# Shaping a nanobody against a 4Fe-4S ferredoxin-type domain

The surface this nanobody covers is made of two short helical stretches and the loops beside them. It offers three charged side chains (an arginine, a glutamate and an aspartate), some exposed backbone, and a nonpolar patch of alanines, prolines and a leucine. It belongs to our target, a 4Fe-4S ferredoxin-type domain-containing protein.

The target sequence is: MKMAKYKLQADVKKCIGCHSCEIACKQEFHLPVGPMPIRVVKIGPRMINGGLRTDYVPVFCKHCEDAPCIRACPEHALYKRPDGIVMVNKEKCIGCQLCIDACPINAPQFNPELGKIELCNLCAHRIEKGEKPLCVLVCPARCLYFGETTEVNKKMQEIKVKDVFNFK

The starting nanobody is: QVQLAETGGGLVQPGGARTLSCAASESVTSLVKIGWYRQAPGKPRELVAEILDTGKINYGDSLKGRFTISRDNAANTVNLQMNNLAPEDTALYYCNAFLRRRKKAYDYWGQGTQVTVSS

Here is the predicted structure of the unmutated complex.
Amino acid sequence: MKMAKYKLQADVKKCIGCHSCEIACKQEFHLPVGPMPIRVVKIGPRMINGGLRTDYVPVFCKHCEDAPCIRACPEHALYKRPDGIVMVNKEKCIGCQLCIDACPINAPQFNPELGKIELCNLCAHRIEKGEKPLCVLVCPARCLYFGETTEVNKKMQEIKVKDVFNFK
Amino acid sequence: QVQLAETGGGLVQPGGARTLSCAASESVTSLVKIGWYRQAPGKPRELVAEILDTGKINYGDSLKGRFTISRDNAANTVNLQMNNLAPEDTALYYCNAFLRRRKKAYDYWGQGTQVTVSS
């Protein structure tokens, strides 16, 4: 079994809904209005325990081990790198959007100017130089964690334990 | 929910032929795509052949010319004709299909049928 080398993970409790990650990503990849490889989804407002609550969830490609978007693509434009990053070969992409429908979280995005699919690639051009994805750097709430998969998993477990046992 | 049932696996001598069949619980013409993957021990699952709802057929890179996929709408099956089998074709062969409804696409897998080519 091939495990992904890198992981990007959100602590959604910390997200403040500022959309900075969306803007940084669109500027880095010169994307038009529409496609957002990372996008902040608003959930609510809803009534919880007598008060109104709104939550914000950063949504982005999880680079799944067994990616339904890759299997769904009729032109095989989506592929997985040896490090586990899912990429789009735009020369093969016909813009049919089946990958969007096959993804449980609709992570692939349609670029209407190109007629092609856009997908978070963990800022491959940056991480290959030892830099972090821009969405991580610009997040004011510091709710996005990036690194080697085992390191990120360890970090997220620590956060979960602190929440359960009420440490600061 | 789409149920897929594979038949036709078994032991085959080198150079031999075999036909695998996949029966679907939904009309095969209503599926976005249906086809075959295989997985040999210790190797990743790979595409063997698929048929799209448009009628387009794609084959895995290493399998062209030896394998033929066809759709039988009357029997509601998708068949894989395998010719000139070699030991490297030994694998568990899975039927896979995609159903698209209301802007969601769901993929489904069969249980798999073993094809073993004796050395």
């Amino acid at each position: 079994m091939k495990m992904a080398k890198y992981k990007l993970q959100a602590d959604v409790k910390k997200c403040i809904g500022c959309h900075s990650c969306e803007i940084a990503c669109k500027q880095e990849f010169h994307l038009p209005v529409g496609p957002m490889p990372i996008r902040v989804v608003k959930i609510g407002p809803r009534m919880i325990n007598g008060g109104l609550r709104t939550d914000y969830v950063p949504v982005f490609c999880k680079h799944c081990e067994d990616a339904p978007c890759i299997r769904a693509c009729p032109e095989h434009a989506l592929y997985k790198r040896p490090d586990g990053i899912v990429m789009v070969n735009k020369e093969k992409c016909i813009g049919c959007q089946l990958c969007i429908d096959a993804c449980p979280i609709n992570a692939p995005q349609f670029n209407p100017e190109l007629g092609k699919i856009e997908l978070c690639n963990l800022c491959a051009h940056r991480i290959e130089k030892g830099e972090k994805p821009l969405c991580v750097l610009v997040c004011p709430a510091r709710c996005l964690y990036f690194g080697e998969t085992t390191e990120v998993n360890k970090k997220m477990q620590e956060i979960k334990v602190k929440d359960v046992f009420n440490f600061k | 929910q789409v149920q897929l049932a594979e038949t036709g696996g078994g032991l085959v001598q080198p150079g031999g032929a075999r036909t695998l069949s996949c029966a679907a619980s939904e009309s095969v013409t209503s599926l976005v795509k249906i086809g075959w993957y295989r997985q040999a021990p210790g190797k990743p699952r790979e595409l063997v052949a698929e048929i799209l709802d448009t009628g387009k057929i794609n084959y895995g890179d290493s399998l062209k010319g030896r394998f033929t996929i066809s759709r039988d709408n009357a029997a509601n099956t998708v068949n894989l004709q395998m010719n000139n089998l070699a030991p490297e074709d030994t694998a568990l062969y899975y039927c896979n299909a995609f159903l698209r409804r209301r802007k969601k696409a769901y993929d489904y897998w069969g249980q798999g049928t073993q094809v073993t080519v004796s050395s």

Residues are numbered sequentially along each chain, without an antibody numbering scheme. All structures and outcomes here are computed predictions, plausible but untested by experiment.

At the start, the nanobody's CDR1 loop touches both helical stretches, while CDR2 meets the target loop from Pro74 to His76. CDR3 spans the helices and forms salt bridges with the target's Arg71 and Asp101. Each variant below adds one mutation to the working design, the best nanobody so far, and is compared with it.

## Asp107 to Lys

What happens when Asp107 in CDR3 becomes lysine? The variant scores far below the working design, so aspartate stays.

Asp107 forms the salt bridge with the target's Arg71. With lysine there, the model cannot place the nanobody reliably. The likely cause is charge reversal, which turns an attractive pair into two neighbouring positive groups.

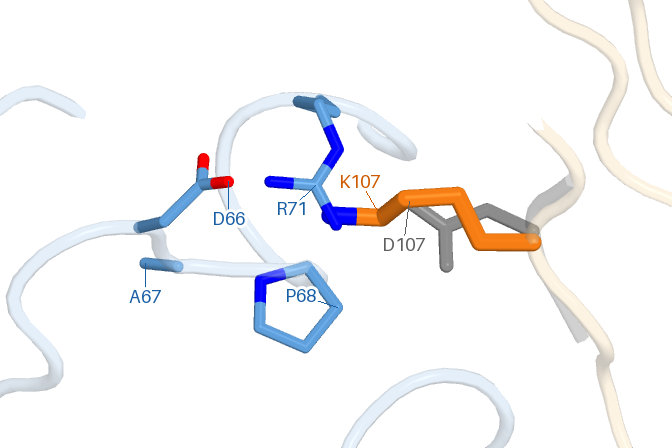
Asp107 to Lys, overlaid on the earlier design's pose, with the old side chain in gray, the new one in orange and target residues Asp66, Ala67, Pro68 and Arg71 in blue. In every panel, a dashed line is a polar contact in that particular model; the description keeps to bonds found in a majority of the models.

## Lys103 to Arg

Does it matter whether the nanobody has lysine or arginine at 103? The two rank about the same, and lysine is retained.

Either side chain only grazes the target's Asp101. Arginine can pair closely with a carboxylate, but no such salt bridge appears here, which suggests a peripheral position.

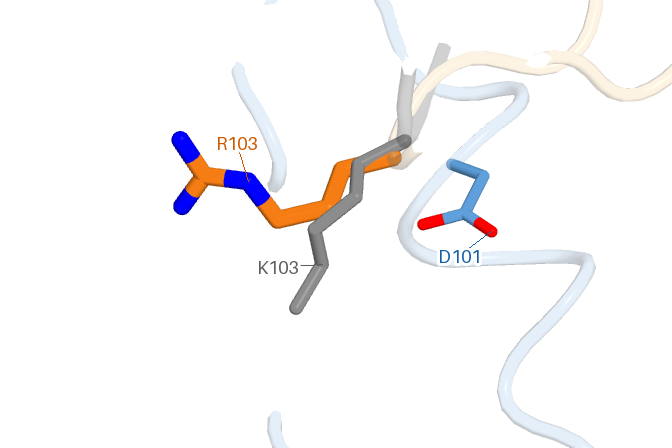
Lys103 to Arg, beside the target's Asp101.

## Val32 to Tyr

How does the design respond to tyrosine in place of Val32 in CDR1? It scores about level with the working design, which keeps its valine.

Valine rests against the target's Leu98. Tyrosine preserves that contact and adds a hydrogen bond to the backbone of target Ala72. The new bond may only repay the cost of taking polar groups out of water, so an extra contact need not be a net gain.

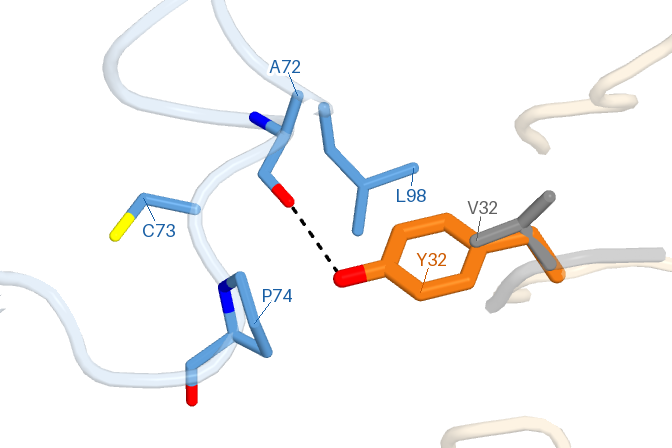
Val32 to Tyr, with target residues Ala72, Cys73, Pro74 and Leu98.

## Lys33 to Trp

What if the next CDR1 residue, Lys33, becomes tryptophan? The modelled interface deteriorates sharply, and the mutation is dropped.

Lysine lies against the target's Ala72 and donates a hydrogen bond to the backbone of Arg71. The variant has no dependable docked structure. A rigid double ring probably cannot follow the path by which a slender lysine reaches a backbone carbonyl.

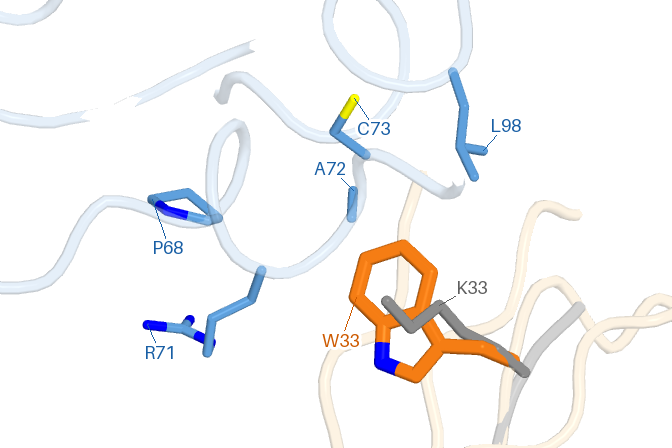
Lys33 to Trp, superimposed on the earlier design's pose, with target residues Pro68, Arg71, Ala72, Cys73 and Leu98.

## Asp107 to Phe

How does phenylalanine fare in place of the nanobody's Asp107? It ranks far worse, and aspartate remains.

An aromatic ring can stack against arginine, but this mutation removes the salt bridge to the target's Arg71 and leaves the nanobody's placement uncertain. Since a neutral residue fails as well as a positive one, losing the negative charge may be damaging enough without any repulsion.

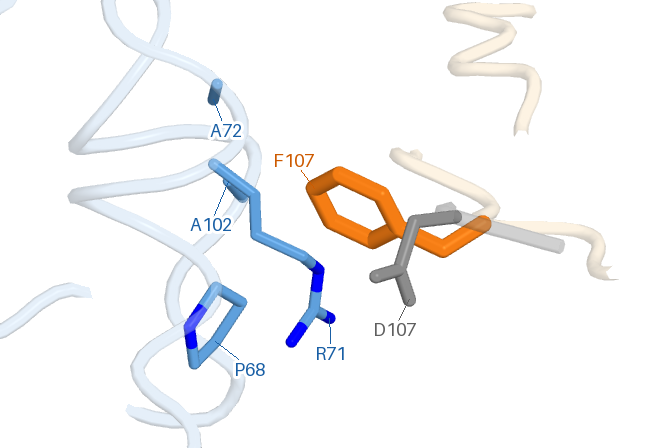
Asp107 to Phe, with target residues Pro68, Arg71, Ala72 and Ala102.

## Arg100 to Asn

What comes of changing Arg100 in CDR3 to asparagine? The variant scores below the working design and is set aside.

Arginine does two jobs, lying against the target's Leu98 and forming a salt bridge with its Asp101. Asparagine is neutral and probably too short to supply the same packing. That remains an inference, because the model does not settle on an arrangement for this variant.

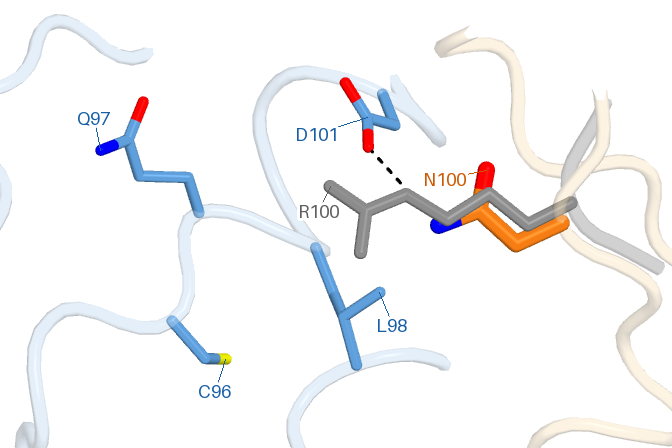
Arg100 to Asn, with target residues Cys96, Gln97, Leu98 and Asp101.

## Ala105 to Phe

What does enlarging Ala105 in CDR3 to phenylalanine do? The design ranks far worse, so alanine is kept.

Alanine sits against the target's Asp101 and Ala102, close enough for a backbone-to-backbone hydrogen bond with Asp101. No trustworthy complex emerges with phenylalanine. Where two main chains approach so closely, there is probably no room for a ring.

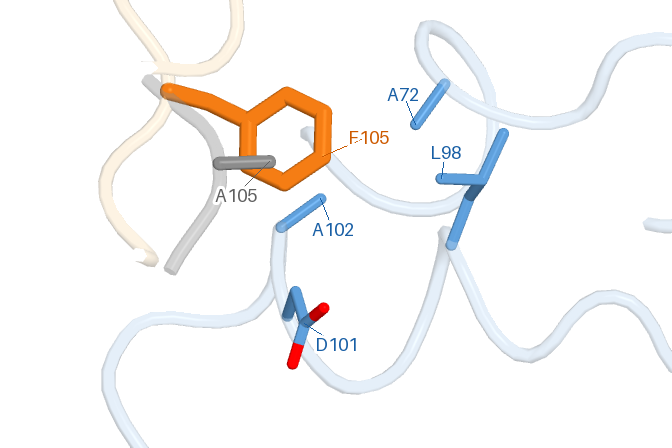
Ala105 to Phe, with target residues Ala72, Leu98, Asp101 and Ala102.

## Phe98 to Trp

What does enlarging Phe98 in CDR3 to tryptophan do? The modelled interface improves greatly, and this variant becomes the working design.

Phenylalanine contacts the target's Arg71 and Ala72. Tryptophan keeps both and also reaches Pro68 and Ala102, so it touches both helical stretches. The small target alanines plausibly leave a hollow that the broader ring fills more completely.

Elsewhere, the nanobody's Lys33 gains a hydrogen bond to the backbone of target Ala72, while framework residue Trp109 loses contact with target Arg71.

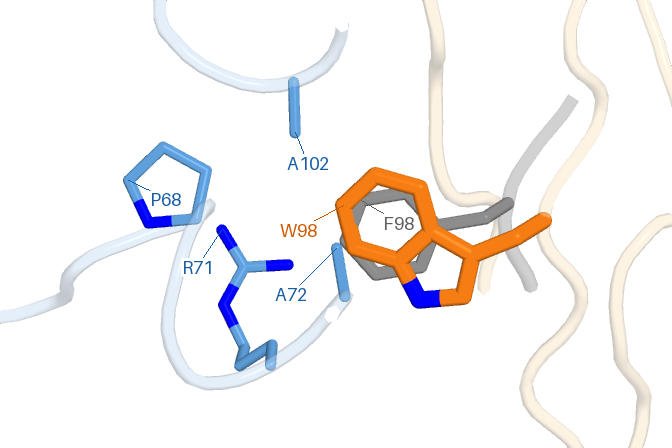
Phe98 to Trp, with target residues Pro68, Arg71, Ala72 and Ala102.

## Trp98 to Leu

How does leucine compare with the newly installed Trp98? It scores far below, and tryptophan stays.

Tryptophan's packing across the target's Pro68, Arg71, Ala72 and Ala102 gives way to a complex the model cannot define with confidence. Leucine is hydrophobic, but it lacks the wide, flat face that seems to suit this patch.

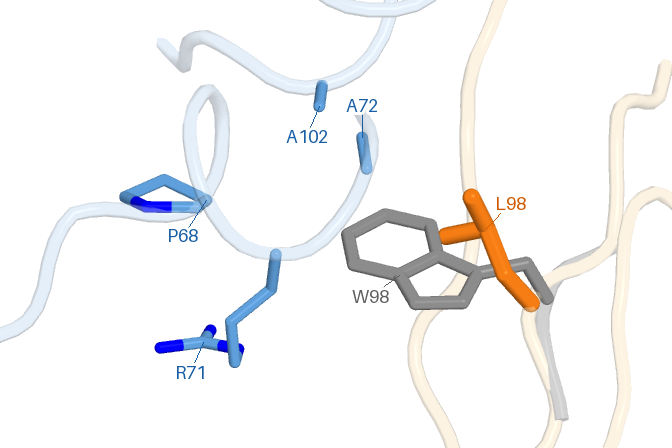
Trp98 to Leu, with target residues Pro68, Arg71, Ala72 and Ala102.

## Lys33 to Tyr

What is the effect of tyrosine in place of the nanobody's Lys33? The variant ranks far worse and is discarded.

Lysine now hydrogen bonds to the target backbone at both Arg71 and Ala72, whereas the tyrosine variant finds no convincing placement. A charged amino group can donate to several carbonyls at once, which neither tyrosine nor tryptophan can match. Their bulk may also contribute.

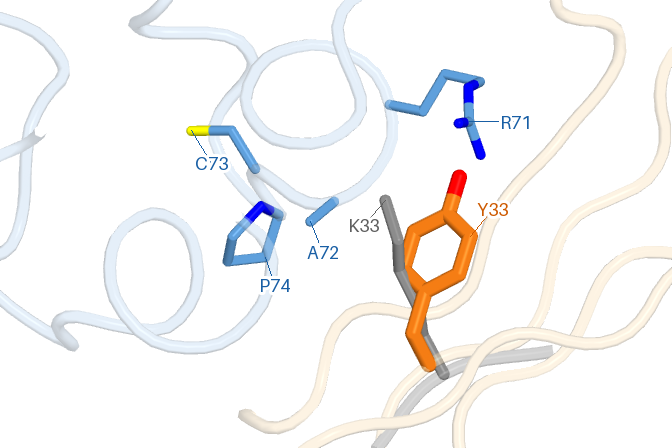
Lys33 to Tyr, overlaid on the earlier design's pose, with target residues Arg71, Ala72, Cys73 and Pro74.

## Trp98 to Val

Where does the design land when Trp98 becomes valine? It scores far below the working design, which is unchanged.

As with leucine, the predicted docking is unreliable. Valine is short and branches next to the backbone, so it presumably cannot span the target from Pro68 to Ala102 as tryptophan does.

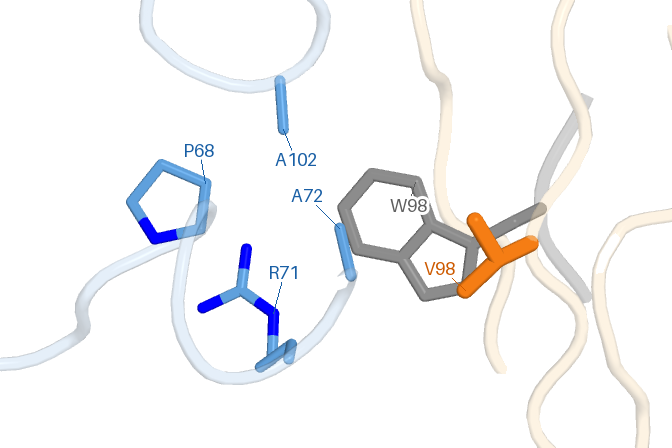
Trp98 to Val, with target residues Pro68, Arg71, Ala72 and Ala102.

## Lys104 to Leu

What follows from replacing Lys104 in CDR3 with leucine? The modelled interface deteriorates, so lysine is kept.

In the starting design, Lys104 hydrogen bonds to the backbone of the target's Cys103. In the working design it merely brushes target Asp101, as does leucine, so the contacts do not explain the loss. Longer-range charge attraction or an effect on loop shape might be involved.

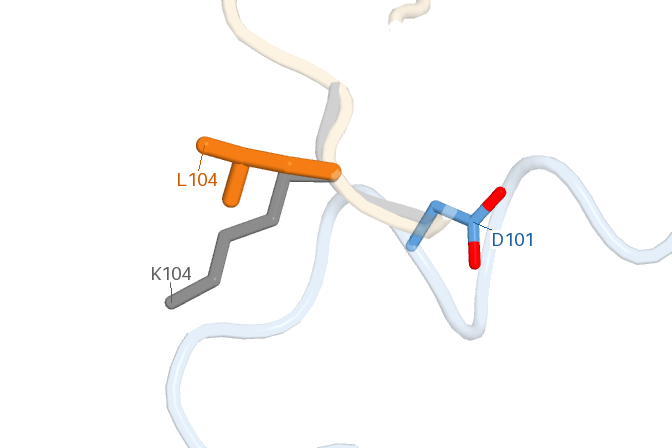
Lys104 to Leu, beside the target's Asp101.

## Asp107 to Glu

What happens when the nanobody's Asp107 becomes glutamate? The variant scores above the working design and replaces it, carrying Trp98 along.

Glutamate preserves the salt bridge with the target's Arg71 and, being one methylene longer, also packs against that residue. The nanobody's framework residues Tyr37 and Trp109 regain the contacts with Arg71 that they have in the starting design. Taken with the lysine and phenylalanine results, this suggests that the position needs a negative charge and that extra reach allows a snugger fit.

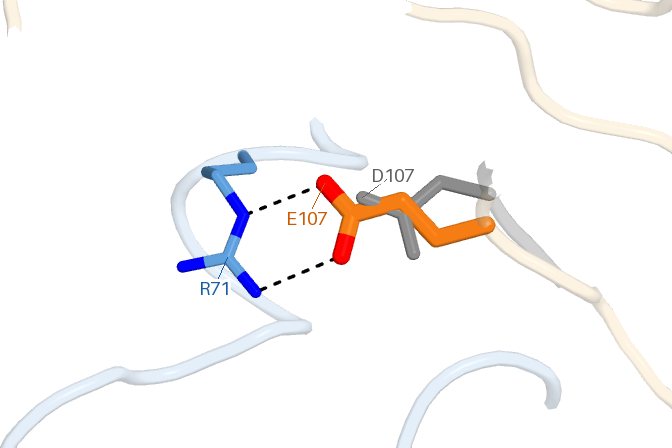
Asp107 to Glu, beside the target's Arg71.

## Lys103 to Arg, revisited

With Trp98 and Glu107 in place, how does changing Lys103 to arginine fare? The ranking again holds about steady, and lysine stays.

Both residues still make only glancing contact with the target's Asp101. The mutations elsewhere in CDR3 do not appear to have given this position a larger role.

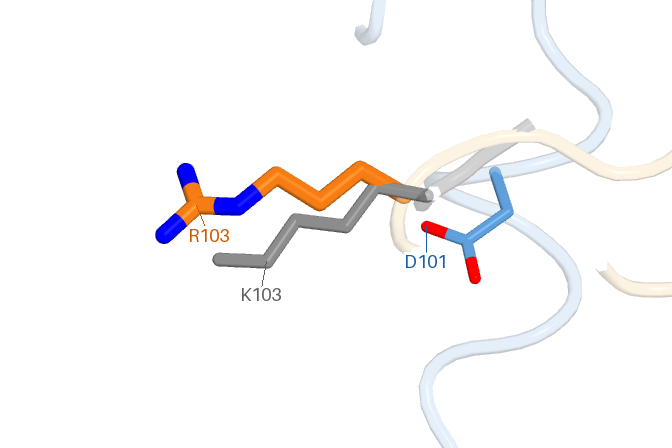
Lys103 to Arg in the updated nanobody, beside the target's Asp101.

## Lys56 to His

What if Lys56 in CDR2 becomes histidine? The modelled interface deteriorates severely, and the mutation is not adopted.

Lysine forms a salt bridge with the target's Glu75. Histidine is shorter and mostly uncharged at neutral pH, so it probably cannot maintain that pairing. The model is left unsure where the nanobody sits.

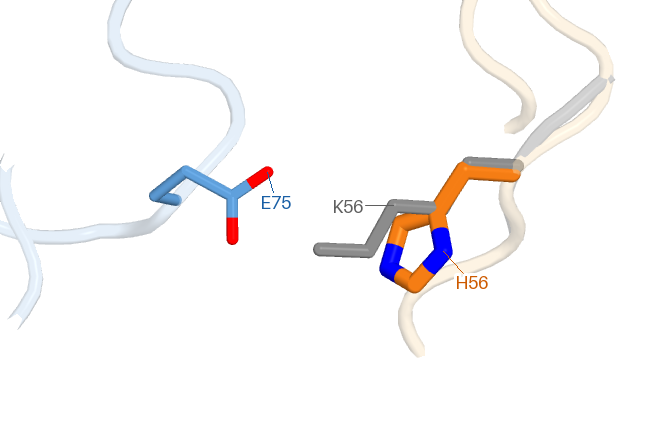
Lys56 to His, superimposed on the earlier design's pose, beside the target's Glu75.

## Trp98 to Tyr

How does tyrosine compare with the nanobody's Trp98? It ranks far worse, and tryptophan is retained.

The variant yields no well-defined complex, even though the similar phenylalanine does in the starting design. A single ring would cover less of the patch between the target's Pro68 and Ala102, and the hydroxyl may be poorly suited to its largely nonpolar surroundings.

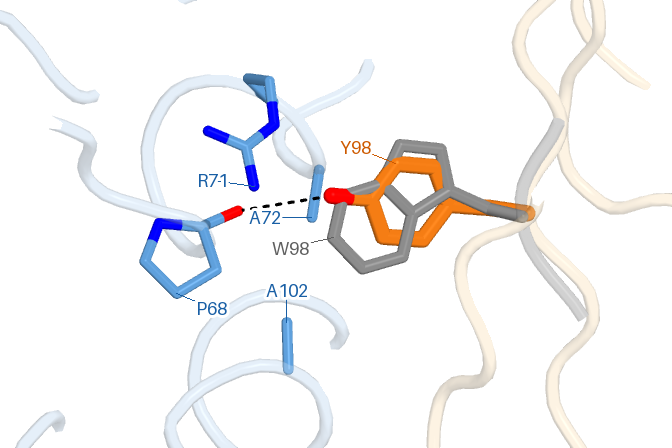
Trp98 to Tyr, with target residues Pro68, Arg71, Ala72 and Ala102.

## The design with Phe98 to Trp and Asp107 to Glu

The best design overall carries these two CDR3 mutations. It ranks far better than the starting nanobody, and its interface is predicted with confidence.

Its sequence is: QVQLAETGGGLVQPGGARTLSCAASESVTSLVKIGWYRQAPGKPRELVAEILDTGKINYGDSLKGRFTISRDNAANTVNLQMNNLAPEDTALYYCNAWLRRRKKAYEYWGQGTQVTVSS

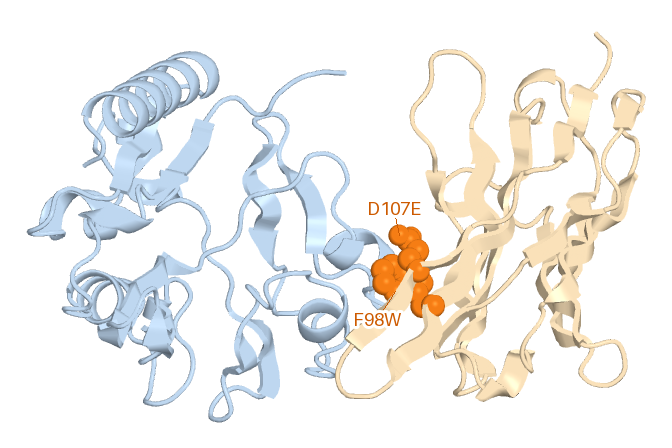
The whole final complex, with the target in pale blue, the nanobody in pale orange and its changed side chains, Trp98 and Glu107, as orange spheres.

## What this target wants from a binder

The predictions favor a broad aromatic side chain over the target's Pro68, Arg71, Ala72 and Ala102. At nanobody position 98, tryptophan ranks far better than phenylalanine, tyrosine, leucine or valine.

Around that ring, they favor long side chains of complementary charge: Glu107 for the target's Arg71, Lys56 for its Glu75 and Arg100 for its Asp101. Near the target's backbone, slim or small residues are preferred. In the final model, the nanobody's Lys33 hydrogen bonds to the main chain of target Arg71, Ala72 and Cys73, while its Ala105 sits backbone to backbone with target Asp101.

The changes to avoid, by these predictions, are aromatic rings at nanobody positions 33 and 105, anything smaller than tryptophan at 98, and the loss of any of the three salt bridges. Lysine is also preferred to leucine at 104, despite making little contact. Tyrosine at 32 and arginine at 103 are tolerated, but bring no predicted gain.